# Nanobody substitutions at the surface of an OmpR/PhoB-type domain

The starting design is a 118-residue nanobody (VHH) modelled against an OmpR/PhoB-type domain-containing protein from Gammaproteobacteria. Every structure and binding outcome described here is computed, not measured.

Target sequence: MVGGARLPLSPTESKVLQLIIDAGEAPISRASLEEKLYGANTCKSNTVEVTICRLRQKLGQHGYRINATRNRGYTISQDGAA

Starting nanobody sequence: QVQLVETGGGLVQAGGSLRLSCATSGFTGGPVYQGWYRQAPGKERELVASILLGGSINYADSVKGRFTISRDNAKNTISLEMNSLKPDDTAVYYCNIRSSFRNREYNWGQGTQVTVSS

Folding the sequences together gives this model.
């Protein structure tokens, strides 16, 4: 049980985090995130980048990181994991 | 090691309700992720509902407002309350619970069949 401590996420933040979690250890690319969020005919925007930035700030408070792997995309990991 | 047992599936008429449960064991601490997925014949496994880091809940659009995920920390169970069931909800339902985001923590049970007849 988590008492009064929560990680409040917006709907977009929750969807992006879910997609990263479902990719597992395999990175998920920005393009794939955009497609899954907005469909194949997405307008170019910084929404994914802004959402990743917000997720990093919120997850960092709980010891989690969103990693960017060059030319591959995003993964999630836990700080201090042995 | 983590063990998962899904229960509560069955045959129900459209508009009916079912409650799925997932009993978990082998965790030494709380999980970092808990979710229900489903897989219909010939389709890929898809997310139904999840409890994300810090307790935030996510639902697939197709089930939002009809399904409710919950966790009982005292019993180490997660549940999926399914209301207003439709034939399109017919699938094998799986829970997935992770203590970390490494691939070794992606444990799947046998699943439980849910069949919704018209």
């Amino acid at each position: 049980m988590v008492g009064g401590a929560r990680l409040p996420l917006s709907p977009t933040e929750s969807k992006v985090l879910q997609l990263i979690i479902d990719a597992g250890e395999a990175p998920i690319s920005r393009a794939s995130l955009e497609e899954k969020l907005y469909g194949a005919n997405t307008c170019k925007s910084n929404t994914v980048e802004v959402t990743i930035c917000r997720l990093r700030q919120k997850l960092g408070q709980h010891g989690y990181r969103i990693n960017a792997t060059r030319n591959r995309g995003y993964t999630i990991s836990q700080d201090g994991a042995a | 090691q983590v063990q998962l047992v899904e229960t509560g599936g069955g045959l129900v008429q459209a508009g009916g309700s079912l409650r799925l449960s997932c009993a978990t064991s082998g965790f030494t601490g709380g999980p970092v992720y808990q979710g229900w997925y489903r897989q219909a014949p010939g389709k890929e496994r898809e997310l139904v509902a999840s409890i994300l880091l810090g307790g935030s809940i996510n639902y697939a659009d197709s089930v939002k407002g009809r399904f409710t995920i919950s966790r009982d920390n005292a019993k180490n169970t997660i549940s999926l309350e399914m209301n207003s069931l439709k034939p399109d909800d017919t699938a094998v339902y799986y829970c997935n619970i992770r203590s970390s985001f490494r691939n070794r923590e992606y444990n799947w049970g046998q699943g439980t069949q849910v069949t919704v007849s018209s």

Numbering is sequential along each chain, not by an antibody scheme. The binder sits across a target helix, where its Tyr33 (CDR1) and Ser50 (CDR2) hydrogen-bond to Gln18 and its framework Tyr37 to Asp22. CDR2 also contacts the target's N-terminal loop, while CDR3 reaches the target's strands and the loop around Glu25. Each step alters the current lead, initially this design, and is compared with it.

## 1. R102K + Y106L

The R102K + Y106L variant is likely to bind about as well as the current lead, which stays in place. In CDR3, Lys102 rests against target Glu25, which Arg102 only grazes. Leu106 loses the tyrosine's hydrogen bonds to the target backbone at Ile21 and Gly24, and binder Asn103 lets go of Glu25. These polar contacts may be dispensable in this pose, or their loss may be offset.

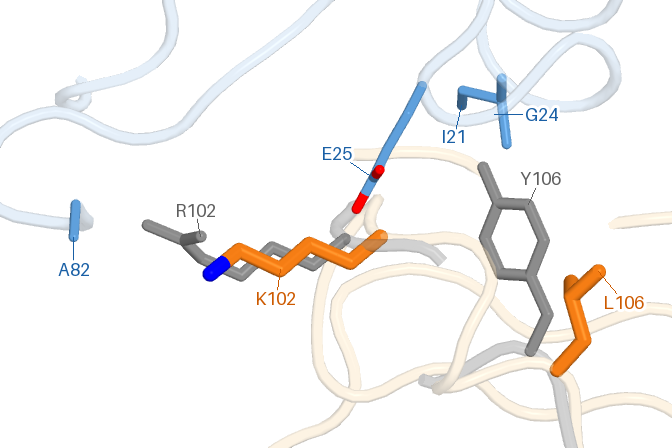
R102K + Y106L near target Ile21, Gly24 and Glu25, with old side chains gray, new ones orange and target residues blue. The close-ups each come from a single predicted structure, whose polar contacts are dashed; the discussion ignores those that don't recur across predictions.

## 2. G55I + S99P + E105A

Given G55I + S99P + E105A, the model expects improved binding, and all three are carried forward. Gly55 in CDR2 has no steady contact, whereas Ile55 forms backbone hydrogen bonds with target Arg6 and Leu7 and lies against Leu7 and His62. Neither Pro99 nor Ala105 in CDR3 holds the target.

The pose shifts. Binder Leu53 gains target Ile21 and Ile76, and Phe101 gains Ser77, while Tyr33 and Tyr37 lose their hydrogen bonds to the helix. Ile55 is a plausible source of the gain, but it is not tested alone.

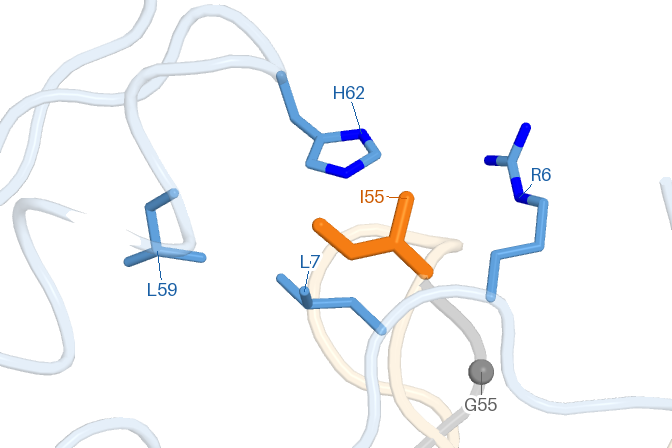
G55I beside target Arg6, Leu7, Leu59 and His62.

## 3. Y33F + I55G + A105E

The predicted verdict on Y33F + I55G + A105E is much worse binding. The model cannot place this variant reliably. Returning to glycine removes the side chain lying against target Leu7 and His62, which fits a role for Ile55. However, binder position 33 also loses its hydroxyl near target Gln18 and position 105 regains its charge, so the cause is unresolved.

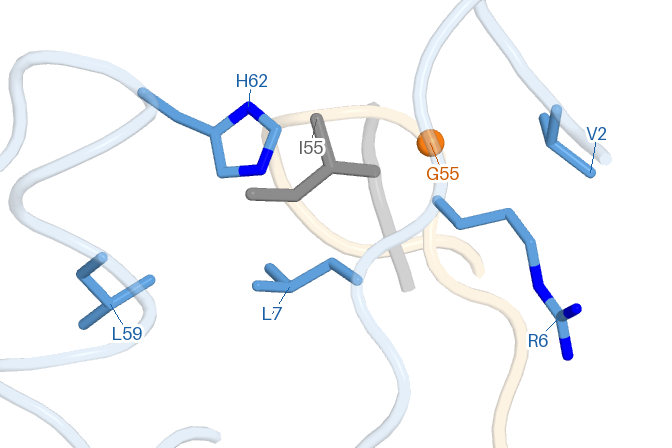
I55G beside target Arg6, Leu7, Leu59 and His62.

## 4. L52I + F101Y

If the binder takes on L52I + F101Y, its engagement with the target will likely be severely impaired. No dependable pose emerges. In the current lead, CDR2's Leu52 contacts target Leu17 and Ile21, and CDR3's Phe101 rests on Tyr64, Ile76 and Ser77. Isoleucine branches closer to the backbone and tyrosine adds a hydroxyl, and either might disturb a close, largely nonpolar fit.

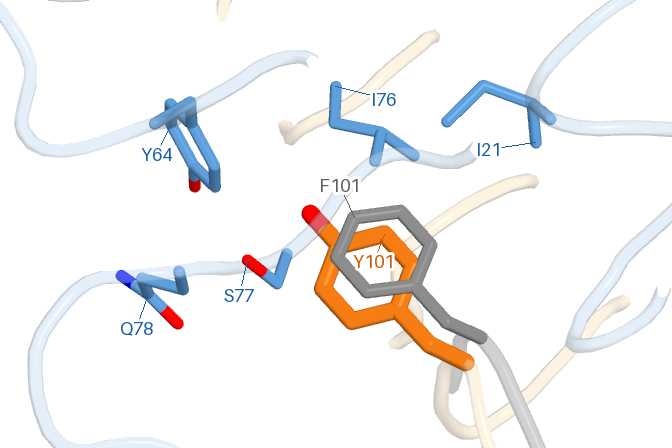
F101Y among target Ile21, Tyr64, Ile76 and Ser77.

## 5. R98G

In this model, R98G appears to leave the binder far worse at binding, with its placement uncertain. Arg98 in CDR3 hydrogen-bonds to the backbone of target Ile21 and Asp22 at the end of the helix, where exposed carbonyls suit a positively charged donor. Glycine removes those bonds and may also loosen the loop. Because it stands alone, this substitution shows that the prediction depends on Arg98.

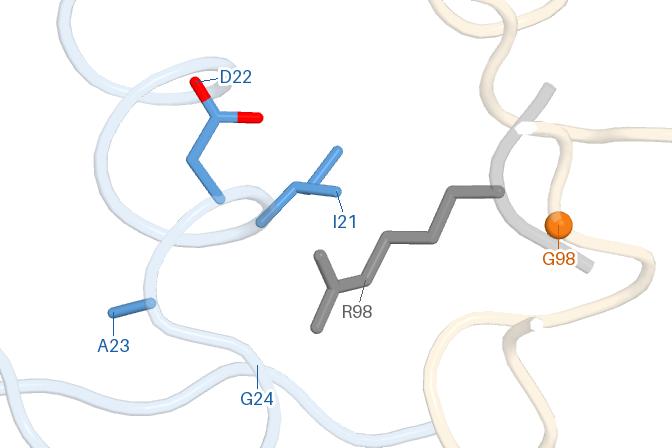
R98G beside target Ile21, Asp22, Ala23 and Gly24.

## 6. L52I + N58F + F101Y

The L52I + N58F + F101Y variant is likely to bind far less avidly than the current lead. It has no well-defined pose. Phenylalanine cannot reproduce the hydrogen bond from binder Asn58 to target Ser14. The other two substitutions already fare badly together in step 4, so N58F offers no rescue and its own effect is unknown.

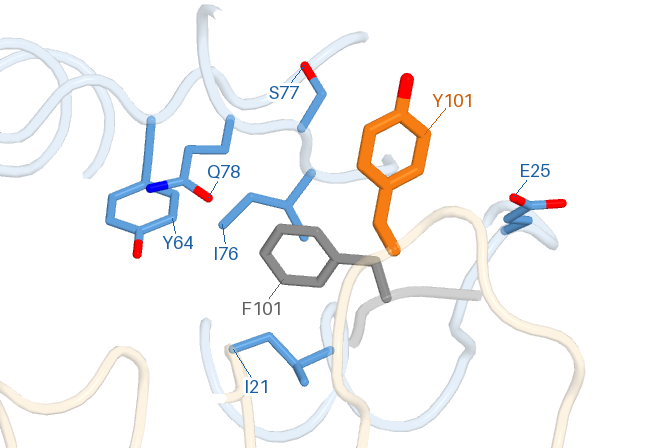
F101Y near target Ile21, Glu25, Tyr64 and Ile76.

## 7. L53F

Given L53F, the model expects greatly diminished binding and settles on no clear arrangement. Binder Leu53 occupies a hydrophobic patch formed by target Leu17, Ile21, Leu59, Tyr64 and Ile76. Phenylalanine is also hydrophobic, but its rigid ring is probably too large or too flat for the space.

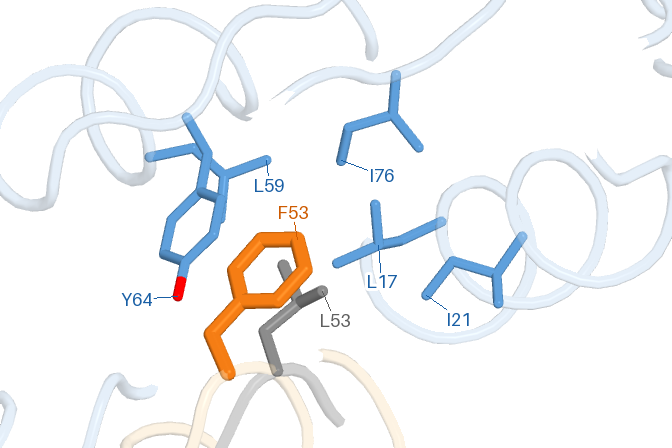
L53F among target Leu17, Ile21, Leu59, Tyr64 and Ile76.

## 8. L53I

For L53I, the computed verdict is sharply worsened binding. Again the complex is poorly defined. Isoleucine matches leucine in size and differs in where it branches. Together with step 7, this suggests that the patch around target Leu17 and Ile21 selects for shape as well as hydrophobicity.

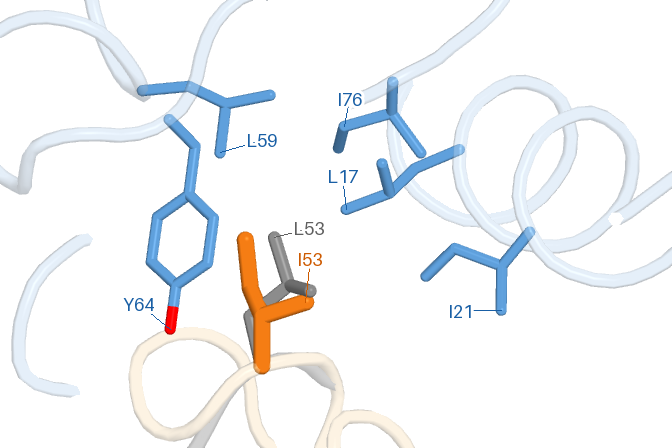
L53I among target Leu17, Ile21, Leu59, Tyr64 and Ile76.

## 9. R98Y + F101G + R102T

With R98Y + F101G + R102T, engagement will likely be heavily impaired. The model finds no trustworthy binding mode. CDR3 gives up the arginine that bonds to the target helix, the ring lying on target Tyr64 and Ile76, and the salt bridge from Arg102 to target Glu25. Step 5 suggests that losing Arg98 could suffice, but the contributions cannot be separated.

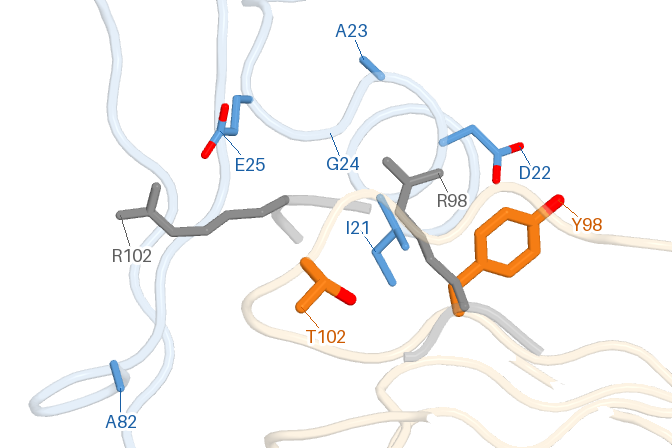
R98Y + R102T near target Ile21, Asp22 and Glu25, with the variant laid onto the earlier design's pose.

## 10. Y33M + L53A

In this model, Y33M + L53A appears to weaken binding greatly. The binder's position becomes uncertain. Alanine is probably too short to fill the hydrophobic patch that Leu53 occupies. Methionine replaces the binder ring resting on target Gln18, but its effect cannot be read separately.

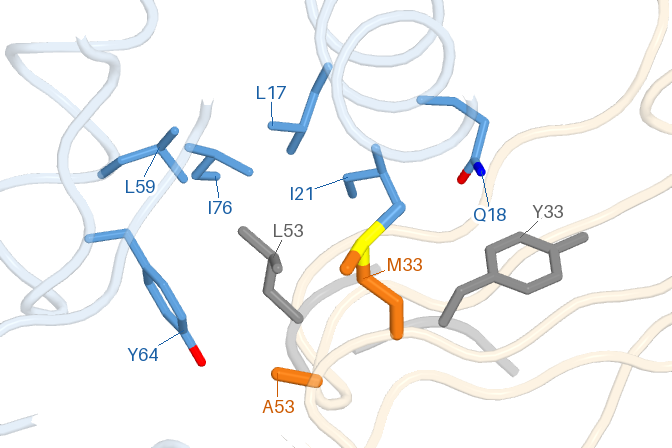
L53A + Y33M near target Leu17, Gln18, Ile21 and Tyr64.

## 11. Y33N

The Y33N variant is likely to bind far more avidly than the current lead, and it takes over that role. Tyr33 leans on target Gln18, whereas Asn33 only brushes Gln18, Ile21 and Asp22. Elsewhere, binder Leu47 gains contact with Gln18 and Asn58 with Ser14, while Leu53 loses target Ile76.

The direct contacts of Asn33 do not explain so large a gain. A small, neutral polar side chain may let neighbouring residues settle more comfortably against the helix.

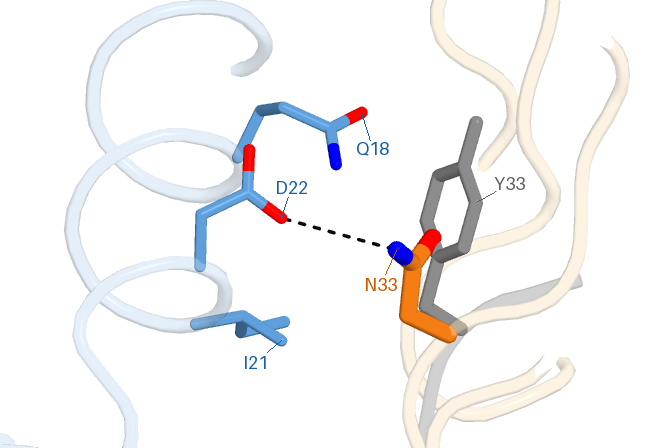
Y33N beside target Gln18, Ile21 and Asp22.

## 12. S56V + I57L

Given S56V + I57L, the model expects improved binding, and both join the current lead. In CDR2, Ser56 hydrogen-bonds to the backbone of target Leu7 and contacts Leu9. Val56 trades that bond for nonpolar contact with Leu7, Leu9 and Leu17. Position 57 exchanges its contact with target Gly4 for a faint one with Ser14, and binder Val32 gains target Ile21. Valine suits this cluster of leucines, though the gain belongs to the pair.

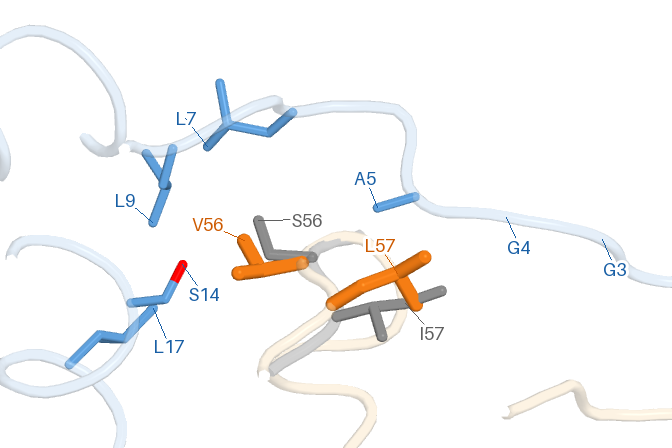
S56V + I57L near target Gly4, Leu7, Leu9, Ser14 and Leu17.

## 13. L53F

The predicted verdict on L53F in the updated lead is much worse binding. No reliable pose is obtained. Binder Leu53 now contacts target Leu17, Ile21 and Tyr64, and the substitutions adopted since step 7 apparently make no room for a ring.

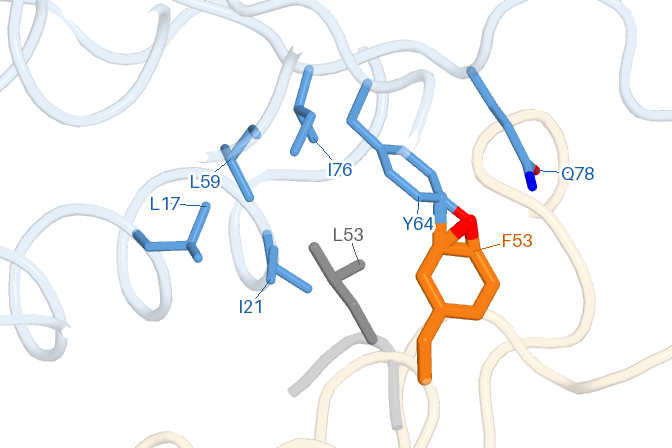
L53F near target Leu17, Ile21, Tyr64 and Gln78.

## 14. L52A + L53T

If the binder takes on L52A + L53T, its engagement will likely be severely impaired. The model cannot position it with confidence. Together, the two leucines cover target Leu17, Gln18, Ile21 and Tyr64. Shortening both and adding a hydroxyl probably leaves this largely hydrophobic surface poorly filled.

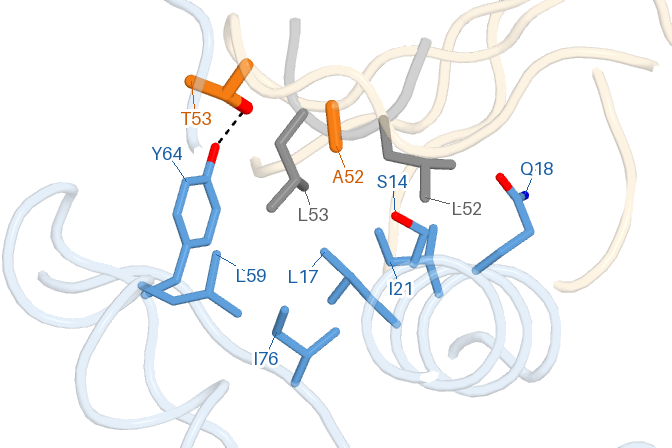
L53T + L52A near target Leu17, Gln18, Ile21 and Tyr64.

## 15. L52M + N58R + F101L

In this model, L52M + N58R + F101L appears to leave the binder far worse at binding. A pose persists, and Met52 keeps the leucine's contacts while adding target Ser14. Arg58 loses the asparagine's hydrogen bond to target Gln18 and lies against Lys15, another positively charged residue. Leu101 retains target Ile76 and Ser77 but loses Tyr64, and target Ile21 contacts binder Asn33 in place of Val32. The lost hydrogen bond, the neighbouring charges and the lost aromatic contact could each contribute.

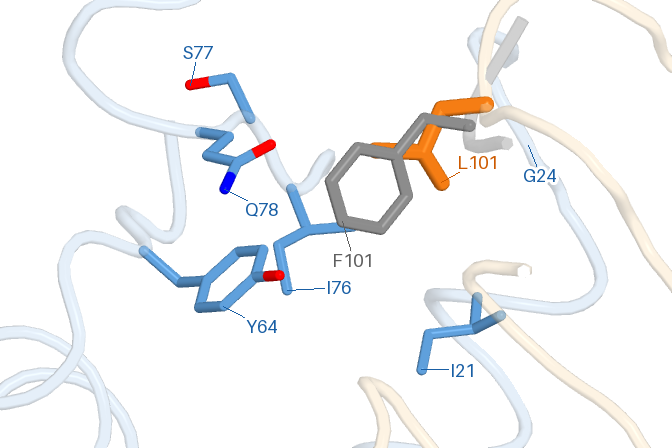
F101L near target Ile21, Tyr64, Ile76 and Ser77.

## 16. L53Y

The L53Y variant is likely to bind far less avidly than the current lead. Its placement is unresolved. Tyrosine brings a ring and a hydroxyl to the site where binder Leu53 meets target Leu17, Ile21 and Tyr64. Since phenylalanine and isoleucine also fare badly, poor shape is a more general explanation than polarity.

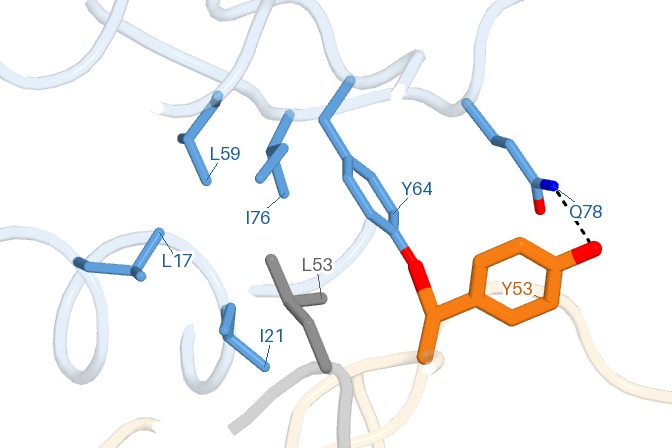
L53Y among target Leu17, Ile21, Leu59, Tyr64 and Ile76.

## 17. N33E + L57I

Given N33E + L57I, the model expects greatly diminished binding. In the current lead, Asn33 hydrogen-bonds to target Gln18. Glu33 keeps such a bond but places a negative charge close to target Asp22. Binder Ile57 makes only glancing contacts, and Val32 loses target Ile21. Charge repulsion is the likelier cause, since isoleucine occupies position 57 in earlier leads, though neither substitution is isolated here.

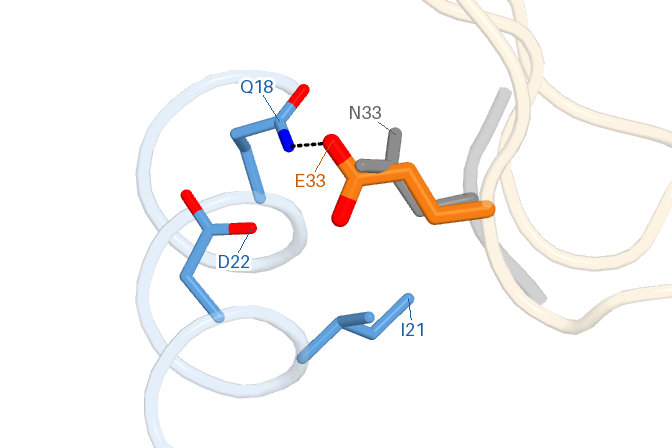
N33E beside target Gln18, Ile21 and Asp22.

## 18. L52N + L53Y + R102Y

For L52N + L53Y + R102Y, the computed verdict is sharply worsened binding. No credible pose results. Asn52 puts a polar amide where leucine meets target Leu17 and Ile21, and Tyr102 cannot form the salt bridge to target Glu25. L53Y alone is already damaging in the model, so little can be inferred about the other two.

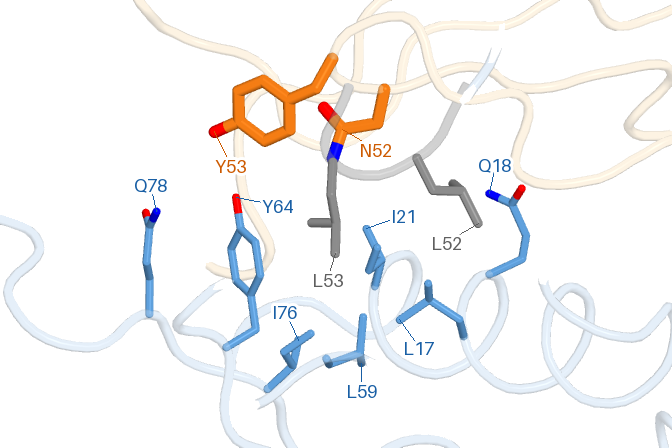
L53Y + L52N near target Leu17, Gln18, Ile21 and Tyr64, with the variant laid onto the earlier design's pose.

## 19. S50G + L52F + L53W

With S50G + L52F + L53W, engagement will likely be heavily impaired. The model again reaches no firm placement. Glycine removes the hydrogen bond from binder Ser50 to target Gln18, and bulky rings replace both leucines over target Leu17 and Ile21. Crowding would fit the results for other aromatic residues at position 53.

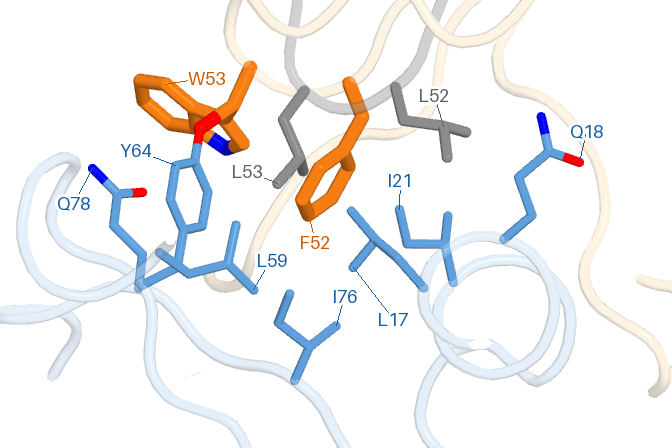
L53W + L52F near target Leu17, Gln18, Ile21 and Tyr64.

## The final design and what the target favors

The best design is the lead from step 12, carrying Y33N + G55I + S56V + I57L + S99P + E105A. Its interface is confidently modelled, and it is predicted to bind far better than the starting design.

Final sequence: QVQLVETGGGLVQAGGSLRLSCATSGFTGGPVNQGWYRQAPGKERELVASILLGIVLNYADSVKGRFTISRDNAKNTISLEMNSLKPDDTAVYYCNIRPSFRNRAYNWGQGTQVTVSS

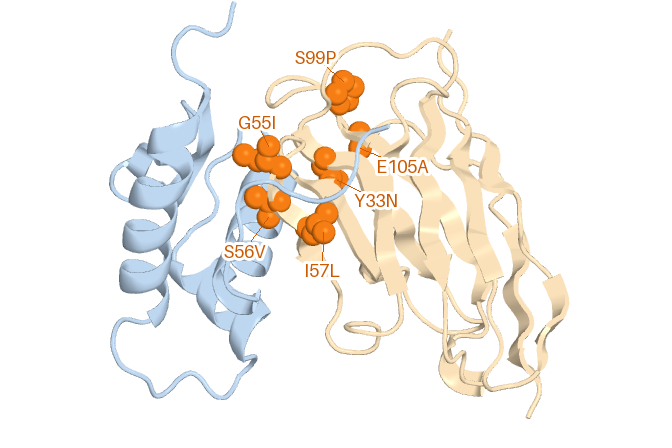
The whole final complex, with the target pale blue, the binder pale orange and side chains that differ from the start shown as orange spheres.

The predictions favor a closely fitted hydrophobic CDR2. Binder Leu52 and Leu53 cover target Leu17 and Ile21, while Ile55 and Val56 engage the N-terminal loop around Leu7, with Ile55 also pairing backbone to backbone. In CDR3, Phe101 lies across the target strands at Tyr64, Ile76 and Ser77. The evidence is strongest for leucine at position 53, because positions 52, 55, 56 and 101 change only in combination.

Around this core, the predictions favor small, neutral hydrogen-bonding side chains facing target Gln18, namely binder Asn33, Ser50 and Asn58. They also favor Arg98 at the end of the target helix, with Arg102 pairing with target Glu25.

The changes to avoid are a ring or altered branching at binder position 53, shortening of both core leucines, and removal of Arg98. Bulk at position 33 also appears unfavorable, as do, more tentatively, a negative charge near target Asp22 and a positive one near target Lys15.